The surface this antibody Fv covers on its target, a phage terminase small subunit from Enterobacterales, is made of the end of one helix, the loop that follows it and the face of a neighbouring helix. It is polar and rich in acidic side chains, with a little nonpolar surface supplied by valines.

Target sequence: MQLSPAQRHSARIEAERLLRQQQSLDTETSLHIQIVALEKDVAAAAAIESRAERMEFKRDVLLPRWMPTAQSWLEGDSVQQNPVFAWCVVWLFDTGQFDQALDWADVAIQRGQETHKR

Starting Fv: VH: QVQLVQSGAEVKKPGASVKVSCKASGYTFTNYRINWMRQAPGQGLEWMGWINTYSGKATYADKFQGRVTFTLDTSISTAYMELSRLRSDDTAVYYCARGSDSEGMALAYWGQGTLVTVSS VL: DVVMTQSPLSLPVTLGQPASISCRSSQSVVRTNGKSYLHWYLQKPGQSPQLLIYLASKRASGVPDRFSGSGSGTDFTLKISRVEAEDVGVYYCMQSYGARRTFGQGTKLEIK

Modelled complex:
């Protein structure tokens, strides 16, 4: 077992913090269409009342839809904030894919925020 | 086409500082961090750190922490590396480099290098 | 930090013969996407380094197909199927897995 439950929780909280920071940034350029589509998908997930159905929607619809975009960001060296990648990390945690979620959260921290965890 | 053009060679005395520039063209400067490396004569490549060109936040290799400072002037698409309290073993060619969109953060584009000579 | 160890450090090769360079990392550089964040550079005499191979096995643009990379995790190999005079220089591996980049010591390829 690589990480304790407390370490997994701390990584998830940091990933959520980075996502909230990205959402507060004002971006008016070429990402607009993608952000609008992402926001619709986030809202669609939030509108599902059943926790089980919402998890299945994230696992079976949202992750397959957005994973290619998130993987492209992972393979590049752009310093632009990528809310698709950040949401995919959250959805990986929400769907129980912890090894990948923690791996990607590490990348998000290294590339987005060079702040101390303390 | 992406280009990184560095400032010219410098000769410095021990104890001085040097500031090397790296001017970018052919892309949106604030989209890609700038890495700094050095190479002493006859030696291998050594990573010094990078600067996030959007946030201005720098990361330094432990060896250079406290002596090197990375800065930016985004209005002219230029990154700077300043190394202080120079010693003779700081004689090296200094490089800037950036990655690409798809190559796993490999350093796809390199400046031409700047020779810094530190001598009495 | 991830330590990168190359062997050999000096590689004399006869023109037209194959060459092989090894790079080992002190820890795995593979992520959950299955890709190894290990890259190869060539620095020809008097030039800046140039990217040859990225993500262990993919050739950079303009790199001849006589160059190939293989390996995963911690052990990596760069091969040149038939060495040409223009291949002379120092070869470096570099990892981009960790927060800090590290290079191997370099392998000097020479024509004997």
């Amino acid at each position: 077992m690589q990480l304790s439950p407390a370490q997994r929780h701390s990584a998830r909280i940091e990933a959520e913090r980075l996502l909230r920071q990205q959402q507060s940034l004002d971006t008016e350029t070429s990402l607009h269409i993608q952000i609008v589509a992402l926001e619709k998908d986030v809202a669609a997930a939030a509108a599902i009342e059943s926790r089980a159905e919402r998890m299945e929607f994230k696992r079976d619809v949202l992750l397959p839809r957005w994973m290619p975009t998130a993987q492209s960001w992972l393979e590049g060296d752009s310093v632009q904030q990528n809310p698709v990648f950040a949401w995919c990390v959250v959805w990986l945690f929400d769907t129980g894919q912890f090894d990948q979620a923690l791996d990607w959260a590490d990348v998000a921290i290294q590339r987005g925020q060079e702040t101390h965890k303390r | 086409q992406v280009q990184l053009v560095q400032s010219g060679a410098e000769v410095k005395k021990p104890g001085a500082s040097v500031k090397v520039s790296c001017k970018a063209s052919g892309y949106t400067f604030t989209n890609y961090r700038i890495n700094w490396m050095r190479q002493a004569p006859g030696q291998g490549l050594e990573w010094m750190g990078w600067i996030n060109t959007y946030s201005g936040k720098a990361t330094y290799a432990d060896k250079f922490q406290g002596r090197v400072t990375f800065t930016l002037d985004t209005s002219i698409s230029t990154a700077y590396m300043e190394l202080s309290r120079l010693r003779s073993d700081d004689t090296a060619v200094y490089y800037c480099a950036r990655g690409s969109d798809s190559e796993g953060m490999a350093l796809a584009y390199w400046g031409q290098g700047t020779l810094v000579t530190v001598s009495s | 930090d991830v330590v990168m160890t190359q062997s050999p450090l000096s590689l004399p090769v006869t023109l037209g013969q194959p060459a092989s360079i090894s790079c080992r990392s002190s820890q795995s550089v593979v992520r959950t996407n299955g890709k190894s964040y290990l890259h190869w550079y060539l620095q020809k005499p008097g030039q800046s380094p140039q990217l040859l191979i990225y993500l262990a096995s993919k050739r950079a643009s303009g790199v001849p197909d006589r160059f190939s990379g293989s390996g995963s995790g911690t052990d990596f190999t760069l091969k040149i199927s038939r060495v040409e005079a223009e291949d002379v220089g120092v070869y470096y591996c570099m990892q981009s897995y960790g927060a800090r980049r590290t290079f191997g010591q370099g392998t000097k390829l020479e024509i004997k």

Binder residues carry H: for the heavy chain or L: for the light chain, and residues without a prefix belong to the target. Numbering runs sequentially along each chain and follows no antibody scheme. All structures and changes in binding here are computed, not measured.

At the start, the heavy chain holds the target loop. H:Arg33 forms a salt bridge with Asp77, H:Asn31 hydrogen-bonds to Val79 and Gln80, and the CDR-H3 backbone bonds to Glu75 and Asp77. The light chain covers the helices, with L:Arg31 and L:Thr32 at Asp103, L:Lys35 at Glu75 and L:Ala99 against Gln110. Each mutant is made from, and compared with, the best sequence so far, called the working design.

## Mutant 1: L:R31S

With L:R31S in CDR-L1, computed binding goes down sharply. The arginine makes salt bridges with Asp103 and Asp106, hydrogen-bonds to the Asp103 backbone and lies against Val107. Serine has neither the charge nor the reach for that job. This is the likely cause, though the mutant cannot be placed on the target reliably enough to inspect its contacts.

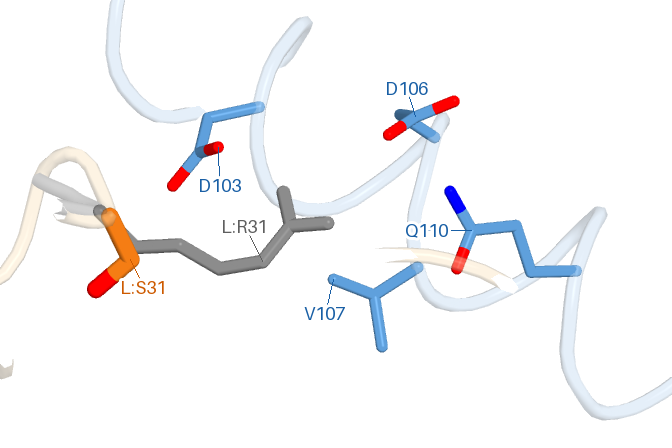
L:R31S overlaid on the working design's pose near Asp103, Asp106 and Val107, with the old side chain gray, the new one orange and target residues blue. In every panel, a dashed line is a polar contact in that particular model; the text follows the consensus of the predictions, so the two can differ.

## Mutant 2: L:K35R

L:K35R leaves computed binding about level. Lysine at this CDR-L1 position rests against Glu75 and forms a salt bridge with it, and arginine does the same. Either long, positive side chain seems to satisfy the glutamate, and the working design keeps lysine.

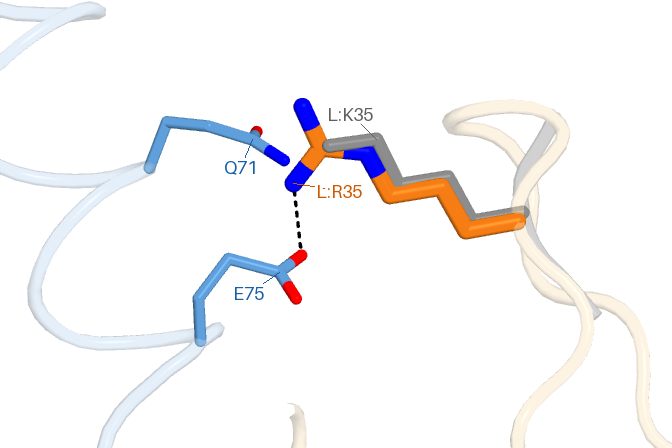
L:K35R beside target Gln71 and Glu75.

## Mutant 3: H:Y32N and H:Y54D

Together, H:Y32N and H:Y54D are predicted to be tolerated, with no real gain. In CDR-H1, the tyrosine lying on Asp77 and Ser78 gives way to an asparagine that only grazes them. In CDR-H2, the new aspartate sits more firmly against Val79 than its predecessor. H:Arg33 gains hydrogen bonds to the backbones of Asp77 and Arg111, while H:Asn31 loses its packing against Gln80. These changes may simply cancel, and neither mutation is kept.

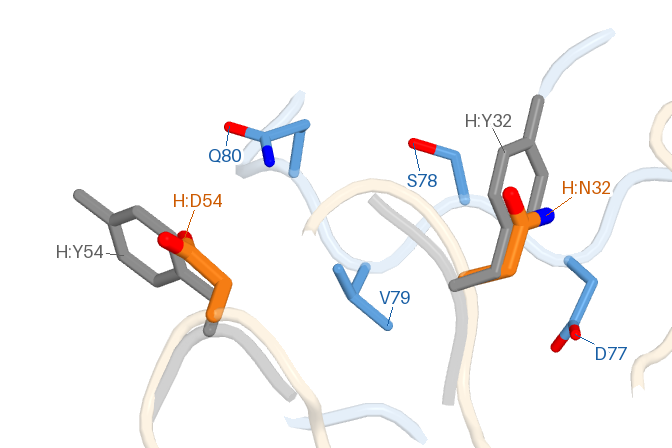
H:Y32N and H:Y54D along the target loop from Asp77 to Gln80.

## Mutant 4: H:Y32H and H:S102P

The mutant carrying H:Y32H and H:S102P underperforms in silico. Beforehand, H:Tyr32 covers Asp77 and Ser78, while H:Ser102 in CDR-H3 just brushes Glu75 and Gly76. Afterwards, the binding geometry is uncertain. Histidine offers a smaller ring and proline restricts the backbone, so either could be responsible.

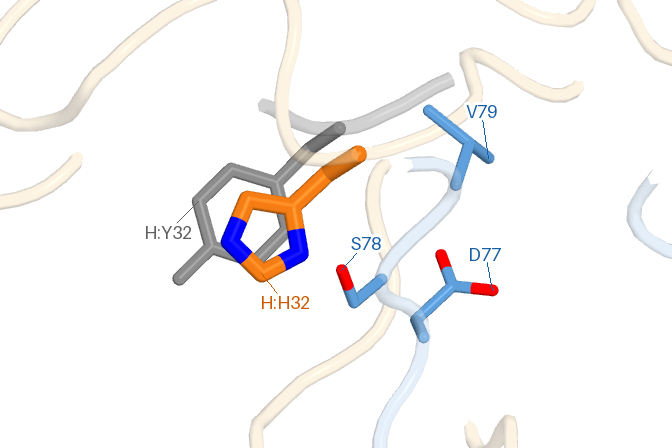
H:Y32H next to target Asp77, Ser78 and Val79.

## Mutant 5: H:G99P

H:G99P is predicted to be severely damaging. This glycine at the start of CDR-H3 hydrogen-bonds to Asp77 through its backbone, and the proline version yields no dependable complex. Proline lacks a backbone NH and allows few conformations, so it probably disturbs the way the loop meets the aspartate.

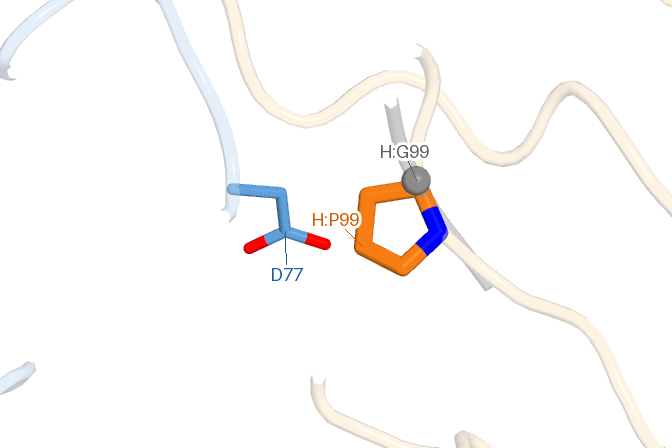
H:G99P superimposed on the working design's pose, with target Asp77.

## Mutant 6: H:G104A and L:R101I

Combining H:G104A with L:R101I sends computed binding far down. H:Gly104 in CDR-H3 makes a backbone-to-backbone hydrogen bond with Glu75, whereas L:Arg101 in CDR-L3 hardly reaches Asp77. The mutant's contacts cannot be assigned. Even a methyl group might crowd or reshape CDR-H3, but losing a positive charge near an acidic surface could also matter.

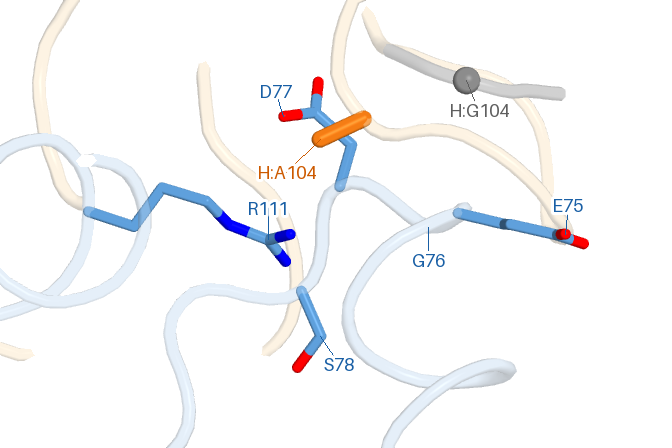
H:G104A on the working design's pose, with target Glu75 to Ser78 and Arg111.

## Mutant 7: H:R33D

With H:R33D, the Fv is predicted to bind far worse. The CDR-H1 arginine pairs with Asp77 and leans on Val79, although it also lies near the like charge of Arg111. No trustworthy pose emerges for the mutant. Aspartate would replace the attraction to Asp77 with repulsion, which plausibly outweighs any benefit near Arg111.

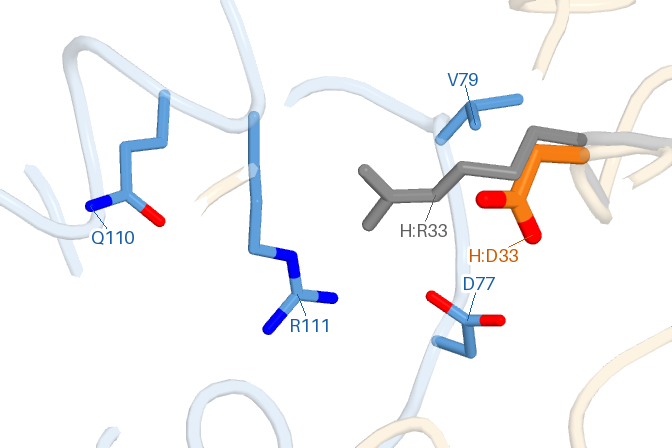
H:R33D laid over the working design's pose, among target Asp77, Val79, Gln110 and Arg111.

## Mutant 8: H:D101S and H:G104K

The CDR-H3 pair H:D101S and H:G104K is greatly inferior by the score. H:Asp101 only skims Ser72, Glu75 and Gly76, while H:Gly104 bonds to the Glu75 backbone. Where the replacements would sit is unresolved. Another large loss involving H:Gly104 suggests that the loop needs its small size or flexibility, though neither mutant tests it alone.

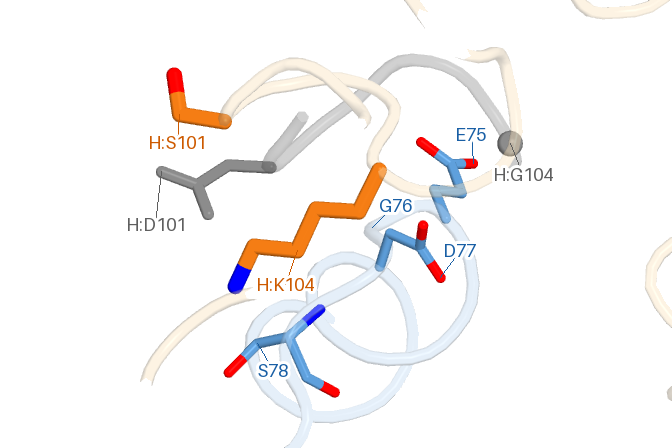
H:G104K and H:D101S on the working design's pose, beside target Glu75 to Ser78.

## Mutant 9: H:S102K and L:R31H

When H:S102K is paired with L:R31H, computed binding falls steeply, and the Fv has no well-defined position on the target. H:Ser102 has little contact to lose, but L:Arg31 carries the salt bridges to Asp103 and Asp106. Histidine is shorter and mostly neutral, so given mutant 1, the light-chain mutation is the stronger suspect. The working design is still the starting Fv.

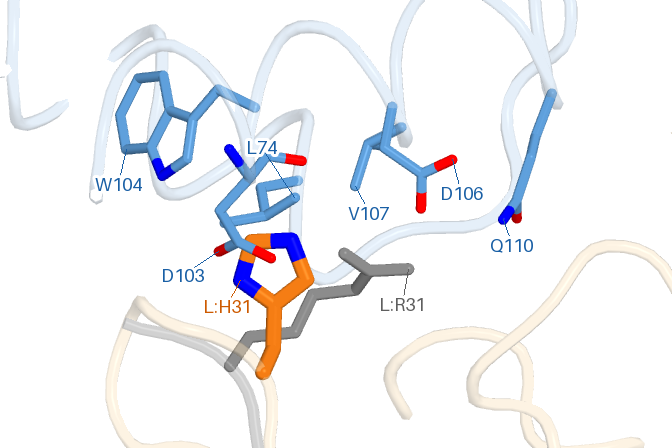
L:R31H overlaid on the working design's pose, near target Asp103, Trp104, Asp106 and Val107.

## Mutant 10: L:G98S

L:G98S outperforms the working design in silico. Like the glycine, this CDR-L3 serine makes only glancing contact with Gln110. The new hydrogen bonds appear elsewhere: H:Arg33 to the Gln110 backbone, L:Tyr37 to the Leu74 backbone and L:Arg101 to Gln110. Serine may act indirectly, steadying the loop and settling its neighbours. The mutation joins the working design.

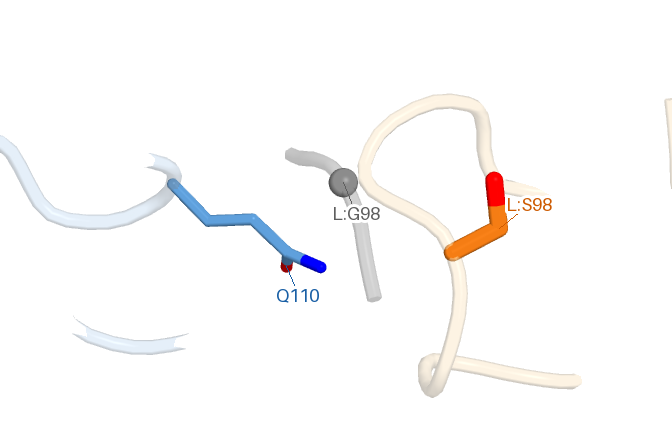
L:G98S beside target Gln110.

## Mutant 11: H:S102R and L:Y97D

Adding H:S102R and L:Y97D is predicted to be highly damaging. L:Tyr97 in CDR-L3 bonds to Gln110 through its backbone, and H:Ser102 lies at the fringe of Glu75 and Gly76. The mutant complex is too uncertain to read. Aspartate could still make a backbone bond, so the contacts alone do not explain the loss. Trading a ring for a negative charge may unsettle CDR-L3, but the new arginine cannot be cleared.

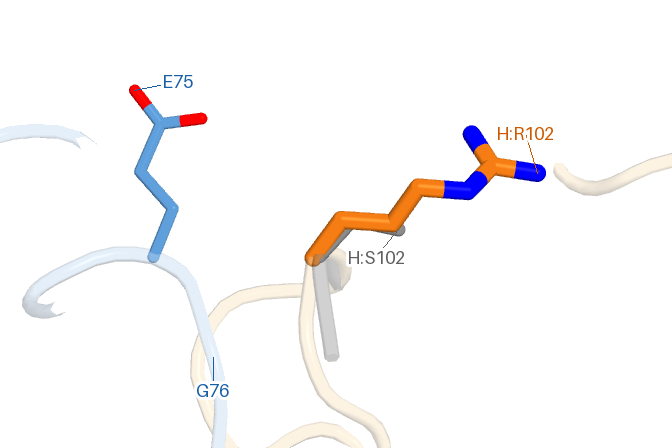
H:S102R superimposed on the working design's pose, with target Glu75 and Gly76.

## Mutant 12: H:Y27R and H:S102K

With H:Y27R and H:S102K, computed binding goes up. Neither tyrosine nor arginine at H:27 in CDR-H1 has a steady target contact, and H:Lys102 brushes Glu75 and Gly76 as lightly as serine does. Around Gln80, H:Thr30 gains a backbone hydrogen bond and H:Tyr54 gains packing. Meanwhile, H:Glu103 loses its backbone bond to Glu75, and L:Arg101 its bond to Gln110.

Extra positive charge may suit this acidic site, although neither mutation can be credited separately. The result also supports L:R31H as the main problem in mutant 9. Both mutations are carried forward.

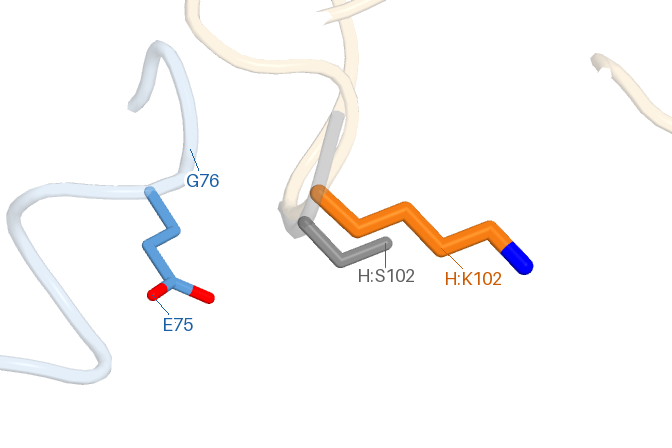
H:S102K near target Glu75 and Gly76.

## Mutant 13: H:M105P and L:Y97F

H:M105P plus L:Y97F is predicted to be advantageous. The CDR-H3 methionine rests against Asp77 and Arg111, whereas proline only skirts Glu75, Gly76 and Asp77. Phenylalanine keeps the aromatic ring and the backbone bond to Gln110. H:Arg33 now packs against Arg111, and H:Gly104 loses its bond to Glu75, so that bond appears dispensable here.

The contacts do not readily account for the gain. Proline might hold CDR-H3 in a useful shape, but the two effects cannot be separated. Both mutations enter the working design.

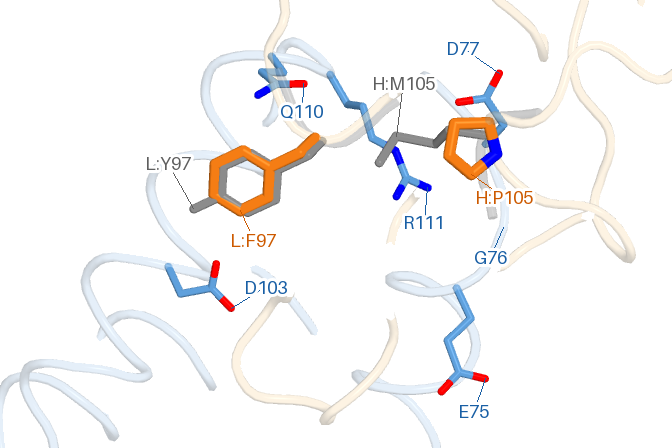
H:M105P and L:Y97F with target Glu75 to Asp77, Asp103, Gln110 and Arg111.

## Mutant 14: H:Y32H and H:R33N

After H:Y32H and H:R33N, computed binding is essentially unchanged. Asparagine gives up the Asp77 salt bridge and the packing against Val79 and Arg111, retaining only faint contact with Val79 and Gln110. It also removes the like charge beside Arg111. H:His32 stays against Asp77 and adds a hydrogen bond to it, while Gln110 gains packing from H:Trp50 and a hydrogen bond from L:Arg101. These gains may offset the missing arginine. The pair is not adopted.

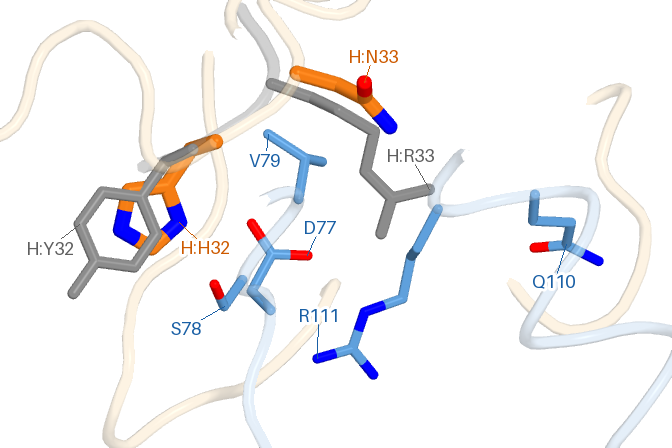
H:R33N and H:Y32H with target Asp77 to Val79, Gln110 and Arg111.

## Mutant 15: H:R33F

The H:R33F mutant is predicted to bind worse. Phenylalanine preserves the packing against Val79 and Arg111 and removes the charge repulsion, but cannot pair with Asp77. Unlike in mutant 14, no new hydrogen bond to that aspartate appears, which may explain the difference. Arginine stays.

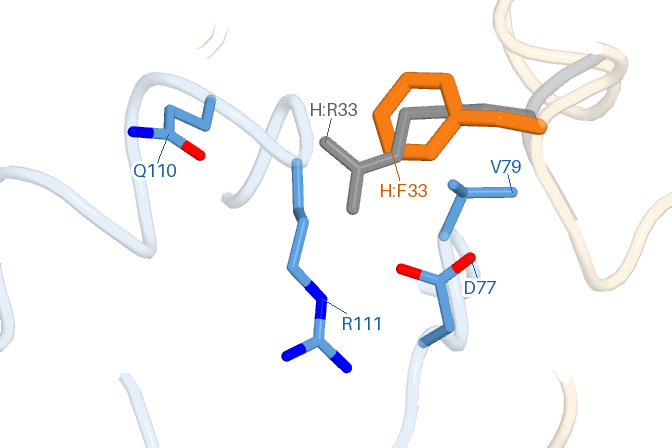
H:R33F among target Asp77, Val79, Gln110 and Arg111.

## What this target wants

The best design overall comes from mutant 13. It carries H:Y27R, H:S102K, H:M105P, L:Y97F and L:G98S, and is predicted to bind far better than the starting Fv.

Final Fv: VH: QVQLVQSGAEVKKPGASVKVSCKASGRTFTNYRINWMRQAPGQGLEWMGWINTYSGKATYADKFQGRVTFTLDTSISTAYMELSRLRSDDTAVYYCARGSDKEGPALAYWGQGTLVTVSS VL: DVVMTQSPLSLPVTLGQPASISCRSSQSVVRTNGKSYLHWYLQKPGQSPQLLIYLASKRASGVPDRFSGSGSGTDFTLKISRVEAEDVGVYYCMQSFSARRTFGQGTKLEIK

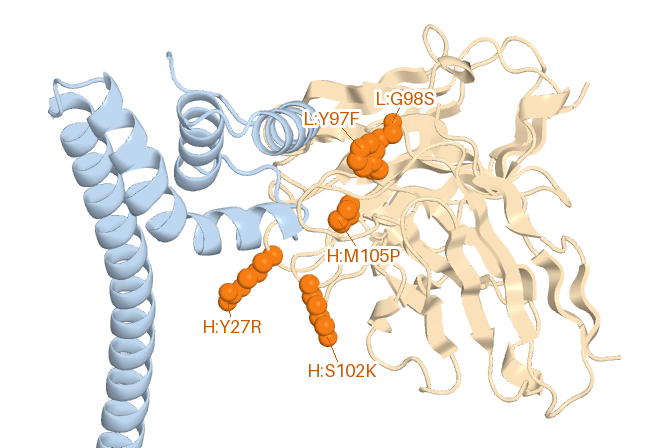
The whole final complex, with the target pale blue, the binder pale orange and side chains that differ from the start shown as orange spheres.

The predictions favor long, positive side chains facing the target's acids: arginine at L:31 for Asp103 and Asp106, and lysine or arginine at L:35 for Glu75. Asp77 appears to want a polar side-chain partner, supplied by H:Arg33 or, about equally well, by H:His32 when H:33 is asparagine.

Around these anchors, H:Thr30, H:Asn31, H:Asn52 and H:Tyr54 cover Val79 to Gln81, the H:Ser100 backbone meets Asp77, L:Thr32 bonds to Asp103, and L:Phe97 and L:Ala99 hold Gln110. The predicted gains come from side chains with little direct contact, possibly through loop shape and overall charge. They favor serine at L:98, positive residues at H:27 and H:102 together, and proline at H:105 together with phenylalanine at L:97.

The same predictions argue against a short, neutral residue at L:31, an acidic or purely hydrophobic one at H:33, and proline at H:99. On the weaker evidence of paired mutations, they also favor keeping glycine at H:104 and avoiding proline at H:102 and aspartate at L:97.